Editing a nanobody against a DUF2528 family protein

The target is a DUF2528 family protein from Enterobacteriaceae: MADIKTYEIDYDLKASVTIEIDYDIVSEAYLHELNNFWTNANWRVKRDGGVLNAVLKMLAREIMYIQFMAGYTVDGLIKQFDWDSGNGQEGWPPMDGSHGIKIIDTEDLELDTDDMTIKQID

The starting nanobody, numbered sequentially along its chain, is: QLQLVESGGGLVQAGGSMRLSCAASGFISGYTMGWHRQAPGKQRELVAKIFGDRTDYDDSVKGRFTISRDNTKNTVYLQMNSLKVEDTAVYYCAARKWGSGGFTTYWGQGTQVTVSS

This is the structural model for those sequences.
Amino acid sequence: MADIKTYEIDYDLKASVTIEIDYDIVSEAYLHELNNFWTNANWRVKRDGGVLNAVLKMLAREIMYIQFMAGYTVDGLIKQFDWDSGNGQEGWPPMDGSHGIKIIDTEDLELDTDDMTIKQID
Amino acid sequence: QLQLVESGGGLVQAGGSMRLSCAASGFISGYTMGWHRQAPGKQRELVAKIFGDRTDYDDSVKGRFTISRDNTKNTVYLQMNSLKVEDTAVYYCAARKWGSGGFTTYWGQGTQVTVSS
């Protein structure tokens, strides 16, 4: 049986991403490869309490940016990580589960003008 | 497949400047191009990377180093200013990407940078 774990990465109750990791594919070395693709890797491990947390937070942030900019569904988000179709996000594997990481669900950030206030500062 | 050749290294006094070049044997568009360095007795570390127009710098070099690329010449540059003795290392060019066959990395042979006080 596959060793599959599901993580919800929540942004202040305003947005979330749900990620499934297949630990039969994703090793600690794999997580470090993902984290070390970006500068300041050791600092993120310390800041976030481990390499898994560092990777999940970076991934969730990337997904939230893509979703905010274009409004993709989960299937649309997965396509944005699909290198075979000519898409793909720098430093990230496909997110359809084929490389051990899969986007399961998202809760979109909504910008509501009712939550905006205006102050003249001159 | 993709071959990378670094040049431009050498000896420089602290506070000085140096420009490294990395010539690729093929198209570099679609790759994350990066400069890594390895000082004696230390692990190789990513210093700067560029993908399209997006750049990322290690905090130890931010504001002093600039990575750039010329896709028509298949060449990546590292402009290093305000050099410190701590910047002494072998500098390696790398080309990295995910593809249908997985994650791929090509490395150059390296060029020595020595910063003297």

All structures and outcomes here come from computation, and none has been measured.

Is the binder predicted to bind better with D58S/W98R? In the starting design, the first parent, CDR2 Asp58 rests on target Thr39, and CDR3 Trp98 sits among target Trp83, Gly91, Trp92, Pro93 and His99. No, far worse. The variant has no reliable placement on the target. A charge in that largely nonpolar pocket is the likelier culprit, though neither edit is tested alone.

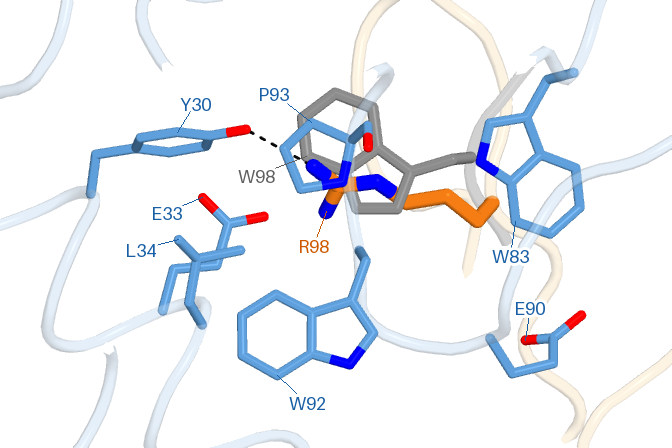
W98R near target Trp83, Trp92 and Pro93, with the old side chain gray, the new one orange and target residues blue. Dashes in these pictures mark polar contacts in a single prediction; the text counts only contacts that most of the models share.

Does T32I help, hurt or leave binding alone? Thr32 in CDR1 touches target Phe37 and hydrogen-bonds to target Glu90. It hurts predicted binding greatly, leaving the pose uncertain. Isoleucine has no hydroxyl to offer the carboxylate, which may explain the loss.

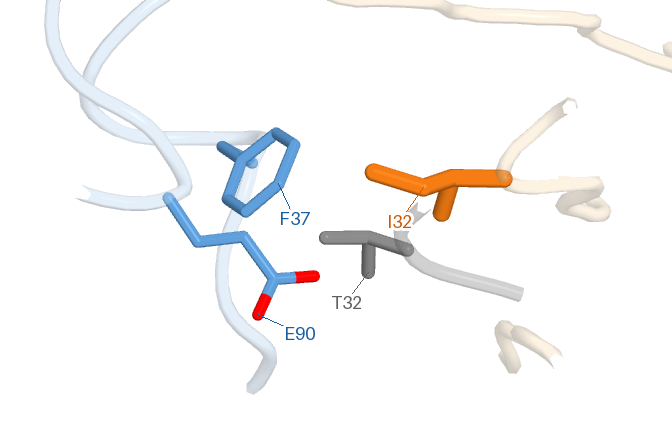
T32I beside target Phe37 and Glu90.

Is D56Q harmful or helpful to the complex? Asp56 in CDR2 hydrogen-bonds to both the backbone and side chain of target Thr39. Harmful, by prediction. No dependable contacts emerge, but the longer, neutral glutamine probably cannot reproduce that pairing.

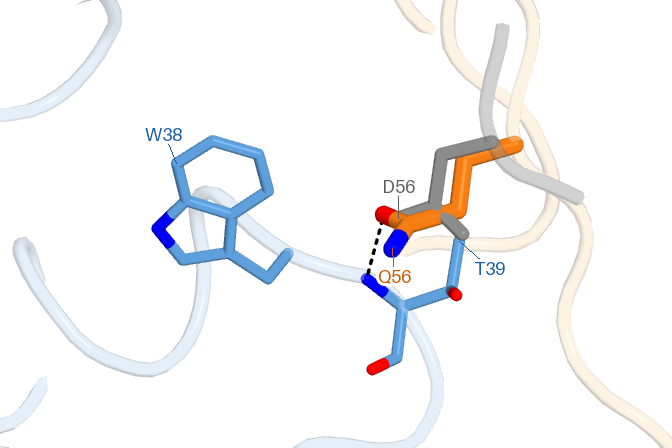
D56Q beside target Trp38 and Thr39.

Is the interaction likely to be reinforced by S100V? Ser100 in CDR3 only grazes target Asp84. No, it is predicted to weaken. The new geometry is unsettled, though a nonpolar branch plausibly suits an acidic neighbor less than a hydroxyl does.

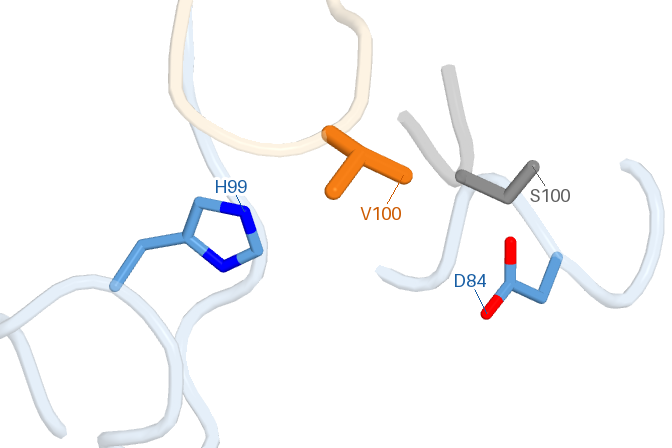
S100V laid onto the parent's pose, near target Asp84 and His99.

Would W98F/T104H compromise the binder's hold? Trp98 occupies the target's Trp83 and Trp92 pocket, while Thr104, also in CDR3, has no lasting contact. Yes, the modelled hold loosens, and no clear pose results. Phenylalanine may fill the pocket less fully, although the histidine could also contribute.

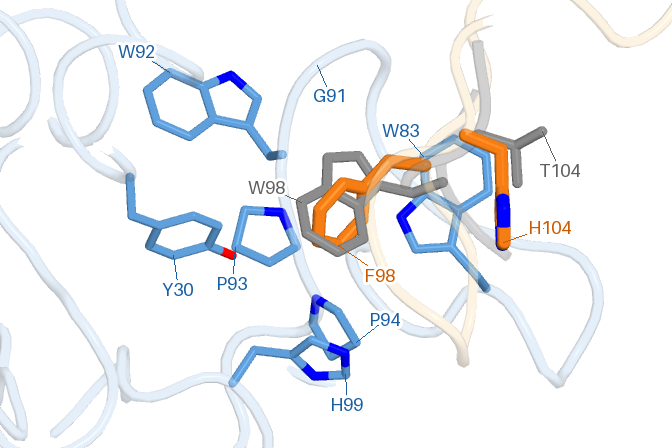
W98F/T104H with target Trp83, Trp92, Pro93 and His99.

How is the favorability of binding affected by W98F/S100D? These edits replace the binder's pocket tryptophan and its serine beside target Asp84. Computed favorability goes down. The contacts are uncertain, and either the smaller ring or repulsion between neighboring aspartates could be responsible.

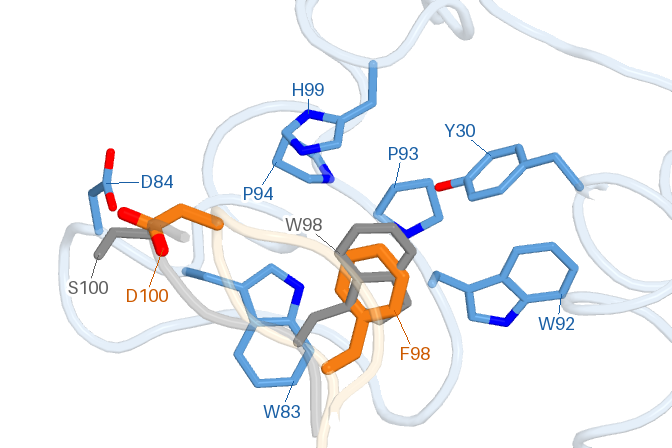
W98F/S100D with target Trp83, Asp84, Trp92 and His99.

Does the binder bind better with G99R? Gly99 in CDR3 brushes target Trp83. No, predicted binding is far worse, with no convincing docked arrangement. The loop may need glycine's flexibility or lack room for a large side chain.

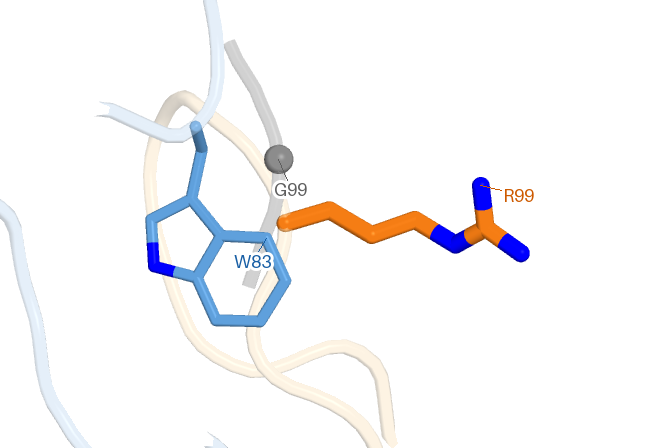
G99R beside target Trp83.

Does D58Q/G99Y help, hurt or make no difference? Binder Asp58 lies against target Thr39, and binder Gly99 just reaches target Trp83. It hurts in the prediction, and the placement is unreliable. Bulk at position 99 is again a suspect, but its effect cannot be separated from the glutamine's.

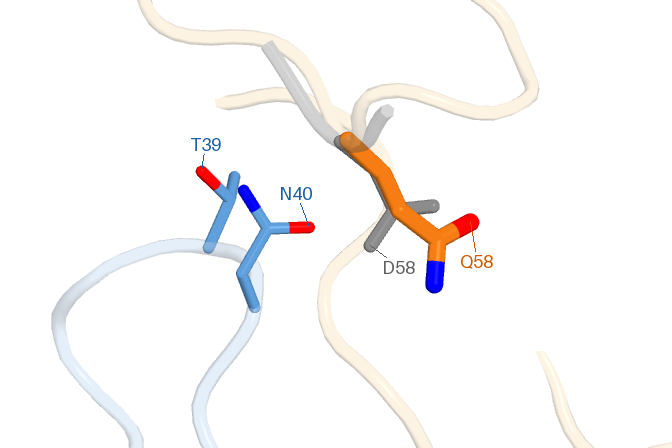
D58Q beside target Thr39 and Asn40.

Is Y57L harmful or helpful to the complex? Tyr57 in CDR2 hydrogen-bonds through its backbone to target Thr39. Helpful, as modelled, and this variant becomes the parent. Leu57 lightly touches target Thr39 and Asn40, while framework Asp59 gains packing against that asparagine. Since leucine itself makes so little contact, the benefit may come from letting the neighboring segment settle.

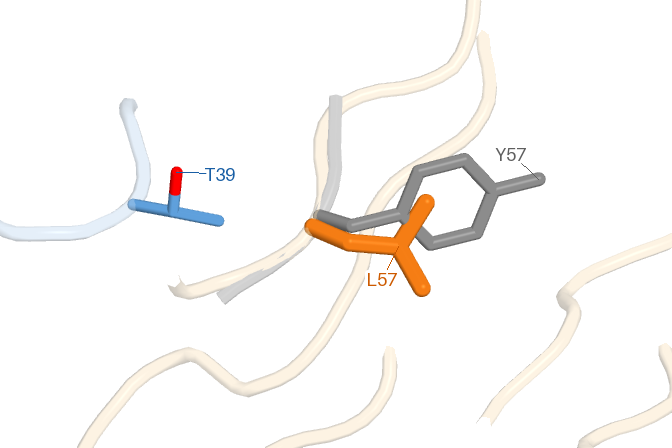
Y57L beside target Thr39.

Is the interaction likely to be reinforced by F51W/L57V? In CDR2, Phe51 lies against target Glu90, and the new Leu57 skims target Thr39 and Asn40. No, it is predicted to be severely undermined. With no trustworthy pose, the cause is open: tryptophan may crowd the glutamate's surroundings, or valine's branching may disturb the local backbone.

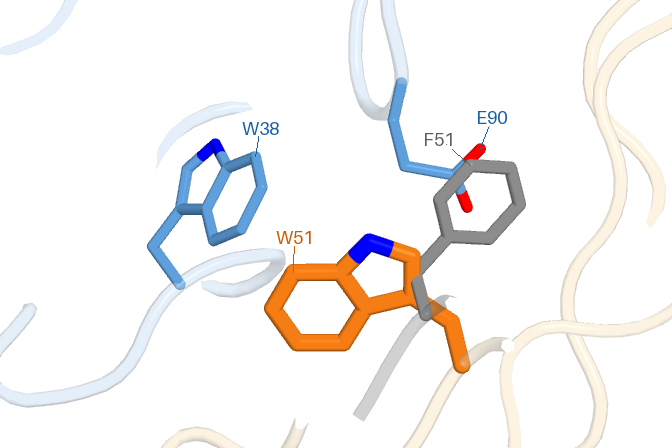
F51W near target Trp38 and Glu90.

Would K49R/D56I compromise the binder's hold? Lys49 in CDR2 lies along target Phe37 and Trp38 and forms a salt bridge with target Glu90, while binder Asp56 bonds to target Thr39. Yes, the expected hold is far weaker, and the pose is unresolved. Isoleucine cannot make aspartate's side-chain hydrogen bonds, and arginine keeps the charge but changes its shape, so either could matter.

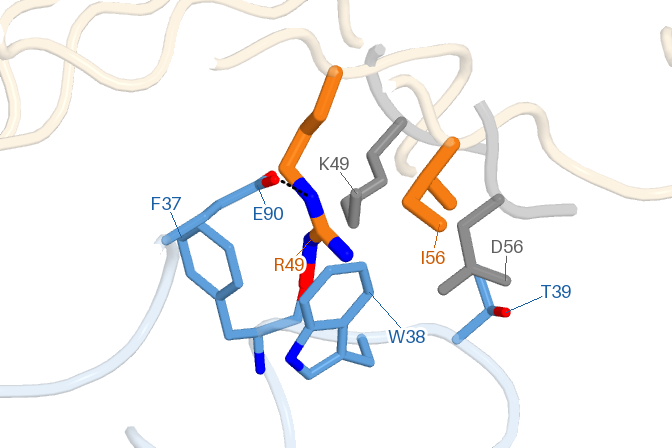
K49R/D56I with target Phe37, Trp38, Thr39 and Glu90.

How is the favorability of binding affected by K49T? Here only the binder lysine spanning target Phe37, Trp38 and Glu90 changes. Predicted favorability goes down. Thr49 scarcely reaches Phe37, the salt bridge is gone, and binder Arg96 loses a hydrogen bond to the Phe37 backbone. A short, neutral residue apparently cannot replace lysine's reach and charge.

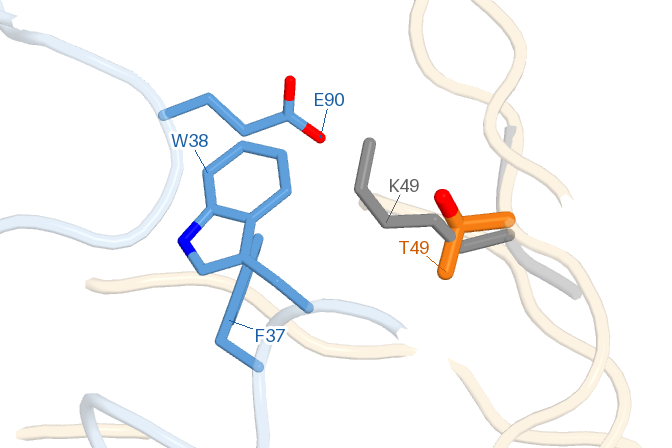
K49T near target Phe37, Trp38 and Glu90.

Does the binder bind better with K49Y? This puts a ring in place of the same lysine, next to the target's Phe37, Trp38 and Glu90. No, far worse in the model, with no settled pose. Tyrosine also gives up the salt bridge, and its bulk may explain why it fares worse than threonine.

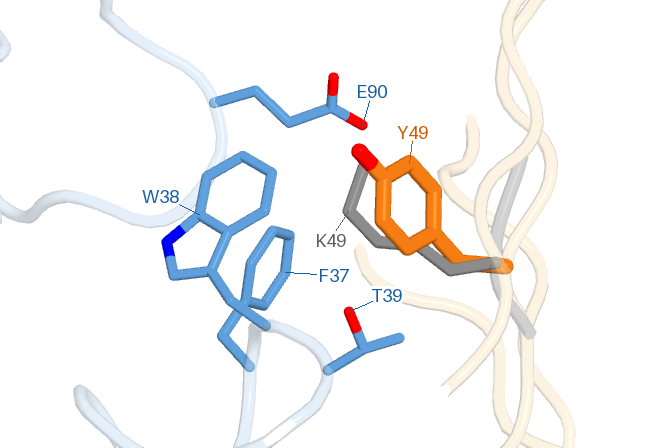
K49Y near target Phe37, Trp38, Thr39 and Glu90.

Does R96L help, hurt or change nothing? In the parent, CDR3 Arg96 leans on target Phe37 and hydrogen-bonds to its backbone. It hurts computed binding badly. The variant cannot be placed with confidence, but leucine's shorter reach and lack of a side-chain hydrogen-bond donor are likely reasons.

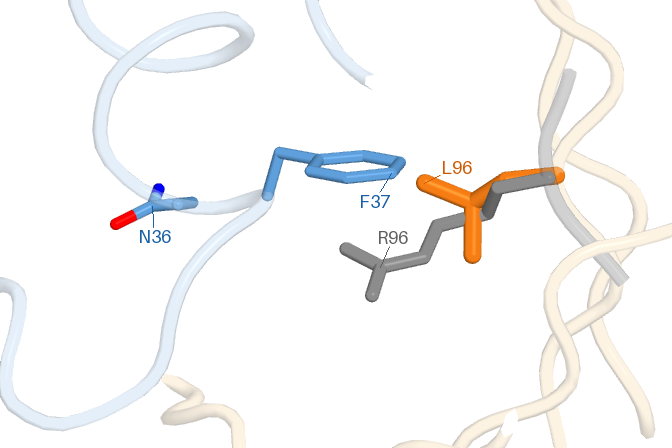
R96L beside target Asn36 and Phe37.

Is D58H harmful or helpful to the complex? The parent's Asp58 touches target Thr39 and hydrogen-bonds to the backbone of target Asn40. Helpful, by prediction, so it joins Y57L in the parent. His58 packs against both residues, though that hydrogen bond disappears, as does one between binder Ser100 and target Asp84. The ring's broader contact with the loop may outweigh those losses.

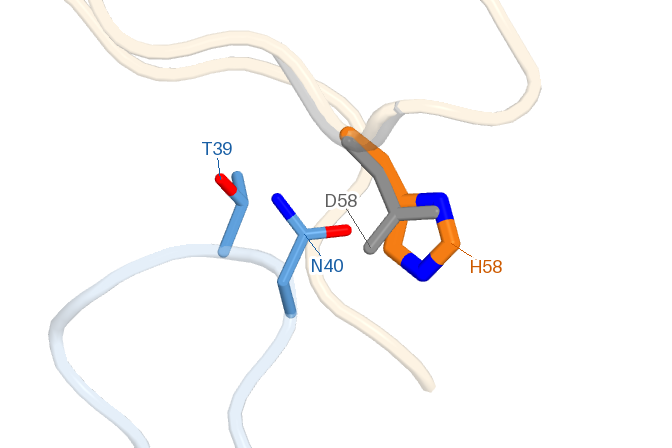
D58H beside target Thr39 and Asn40.

Is the interaction likely to be reinforced by G52Y/F103L? Gly52 in CDR2 has no consistent target contact, and Phe103 in CDR3 rests on target Phe37. Yes, it is predicted to strengthen, and both edits are kept. Tyr52 still finds no steady partner, while Leu103 meets target Glu33 and Phe37. Binder Trp98 now reaches Phe37 too, and binder Ser100 hydrogen-bonds to target Asp84 and, through its backbone, target His99. The smaller leucine may let CDR3 sit closer, but neither edit can be credited alone.

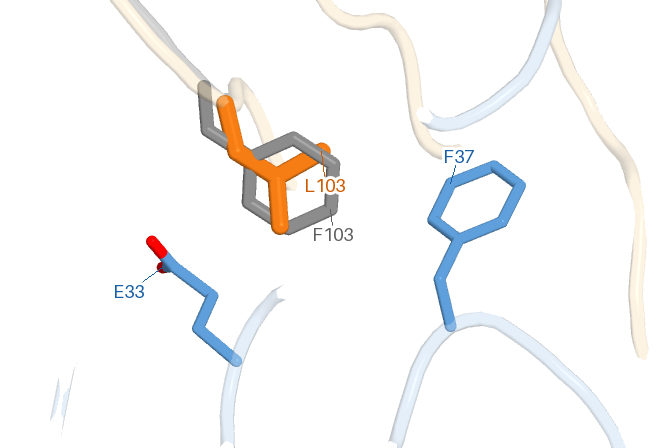
F103L beside target Glu33 and Phe37.

The best design overall carries G52Y/Y57L/D58H/F103L. It is predicted to bind far better than the start, with moderate confidence in its modelled interface: QLQLVESGGGLVQAGGSMRLSCAASGFISGYTMGWHRQAPGKQRELVAKIFYDRTDLHDSVKGRFTISRDNTKNTVYLQMNSLKVEDTAVYYCAARKWGSGGLTTYWGQGTQVTVSS

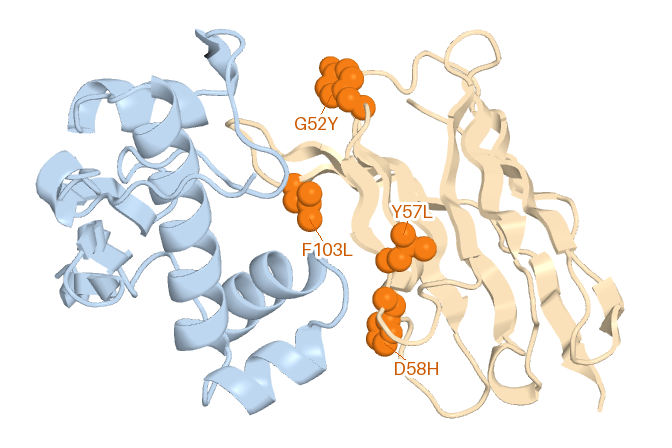
The final complex, with the target pale blue, the binder pale orange and side chains that differ from the start as orange spheres.

Against this target, the predictions favor a binder with tryptophan at 98 for the pocket around target Trp83, Trp92 and Pro93, followed by glycine at 99 and a small, polar serine at 100. Around target Phe37 and Glu90, they favor a hydroxyl at binder position 32, lysine at 49 and arginine at 96, with Phe51 retained. The target's Thr39 and Asn40 loop is best met by hydrogen bonds from binder Asp56 and Asp59, with leucine at 57 and histidine at 58. Leucine at 103 and tyrosine at 52 are supported only as a pair. The predictions argue against stripping polar partners from target Glu90, Thr39 or the Phe37 backbone, and against bulk at binder position 99. Shrinking or charging the pocket tryptophan also looks unfavorable, though that evidence comes only from combined edits.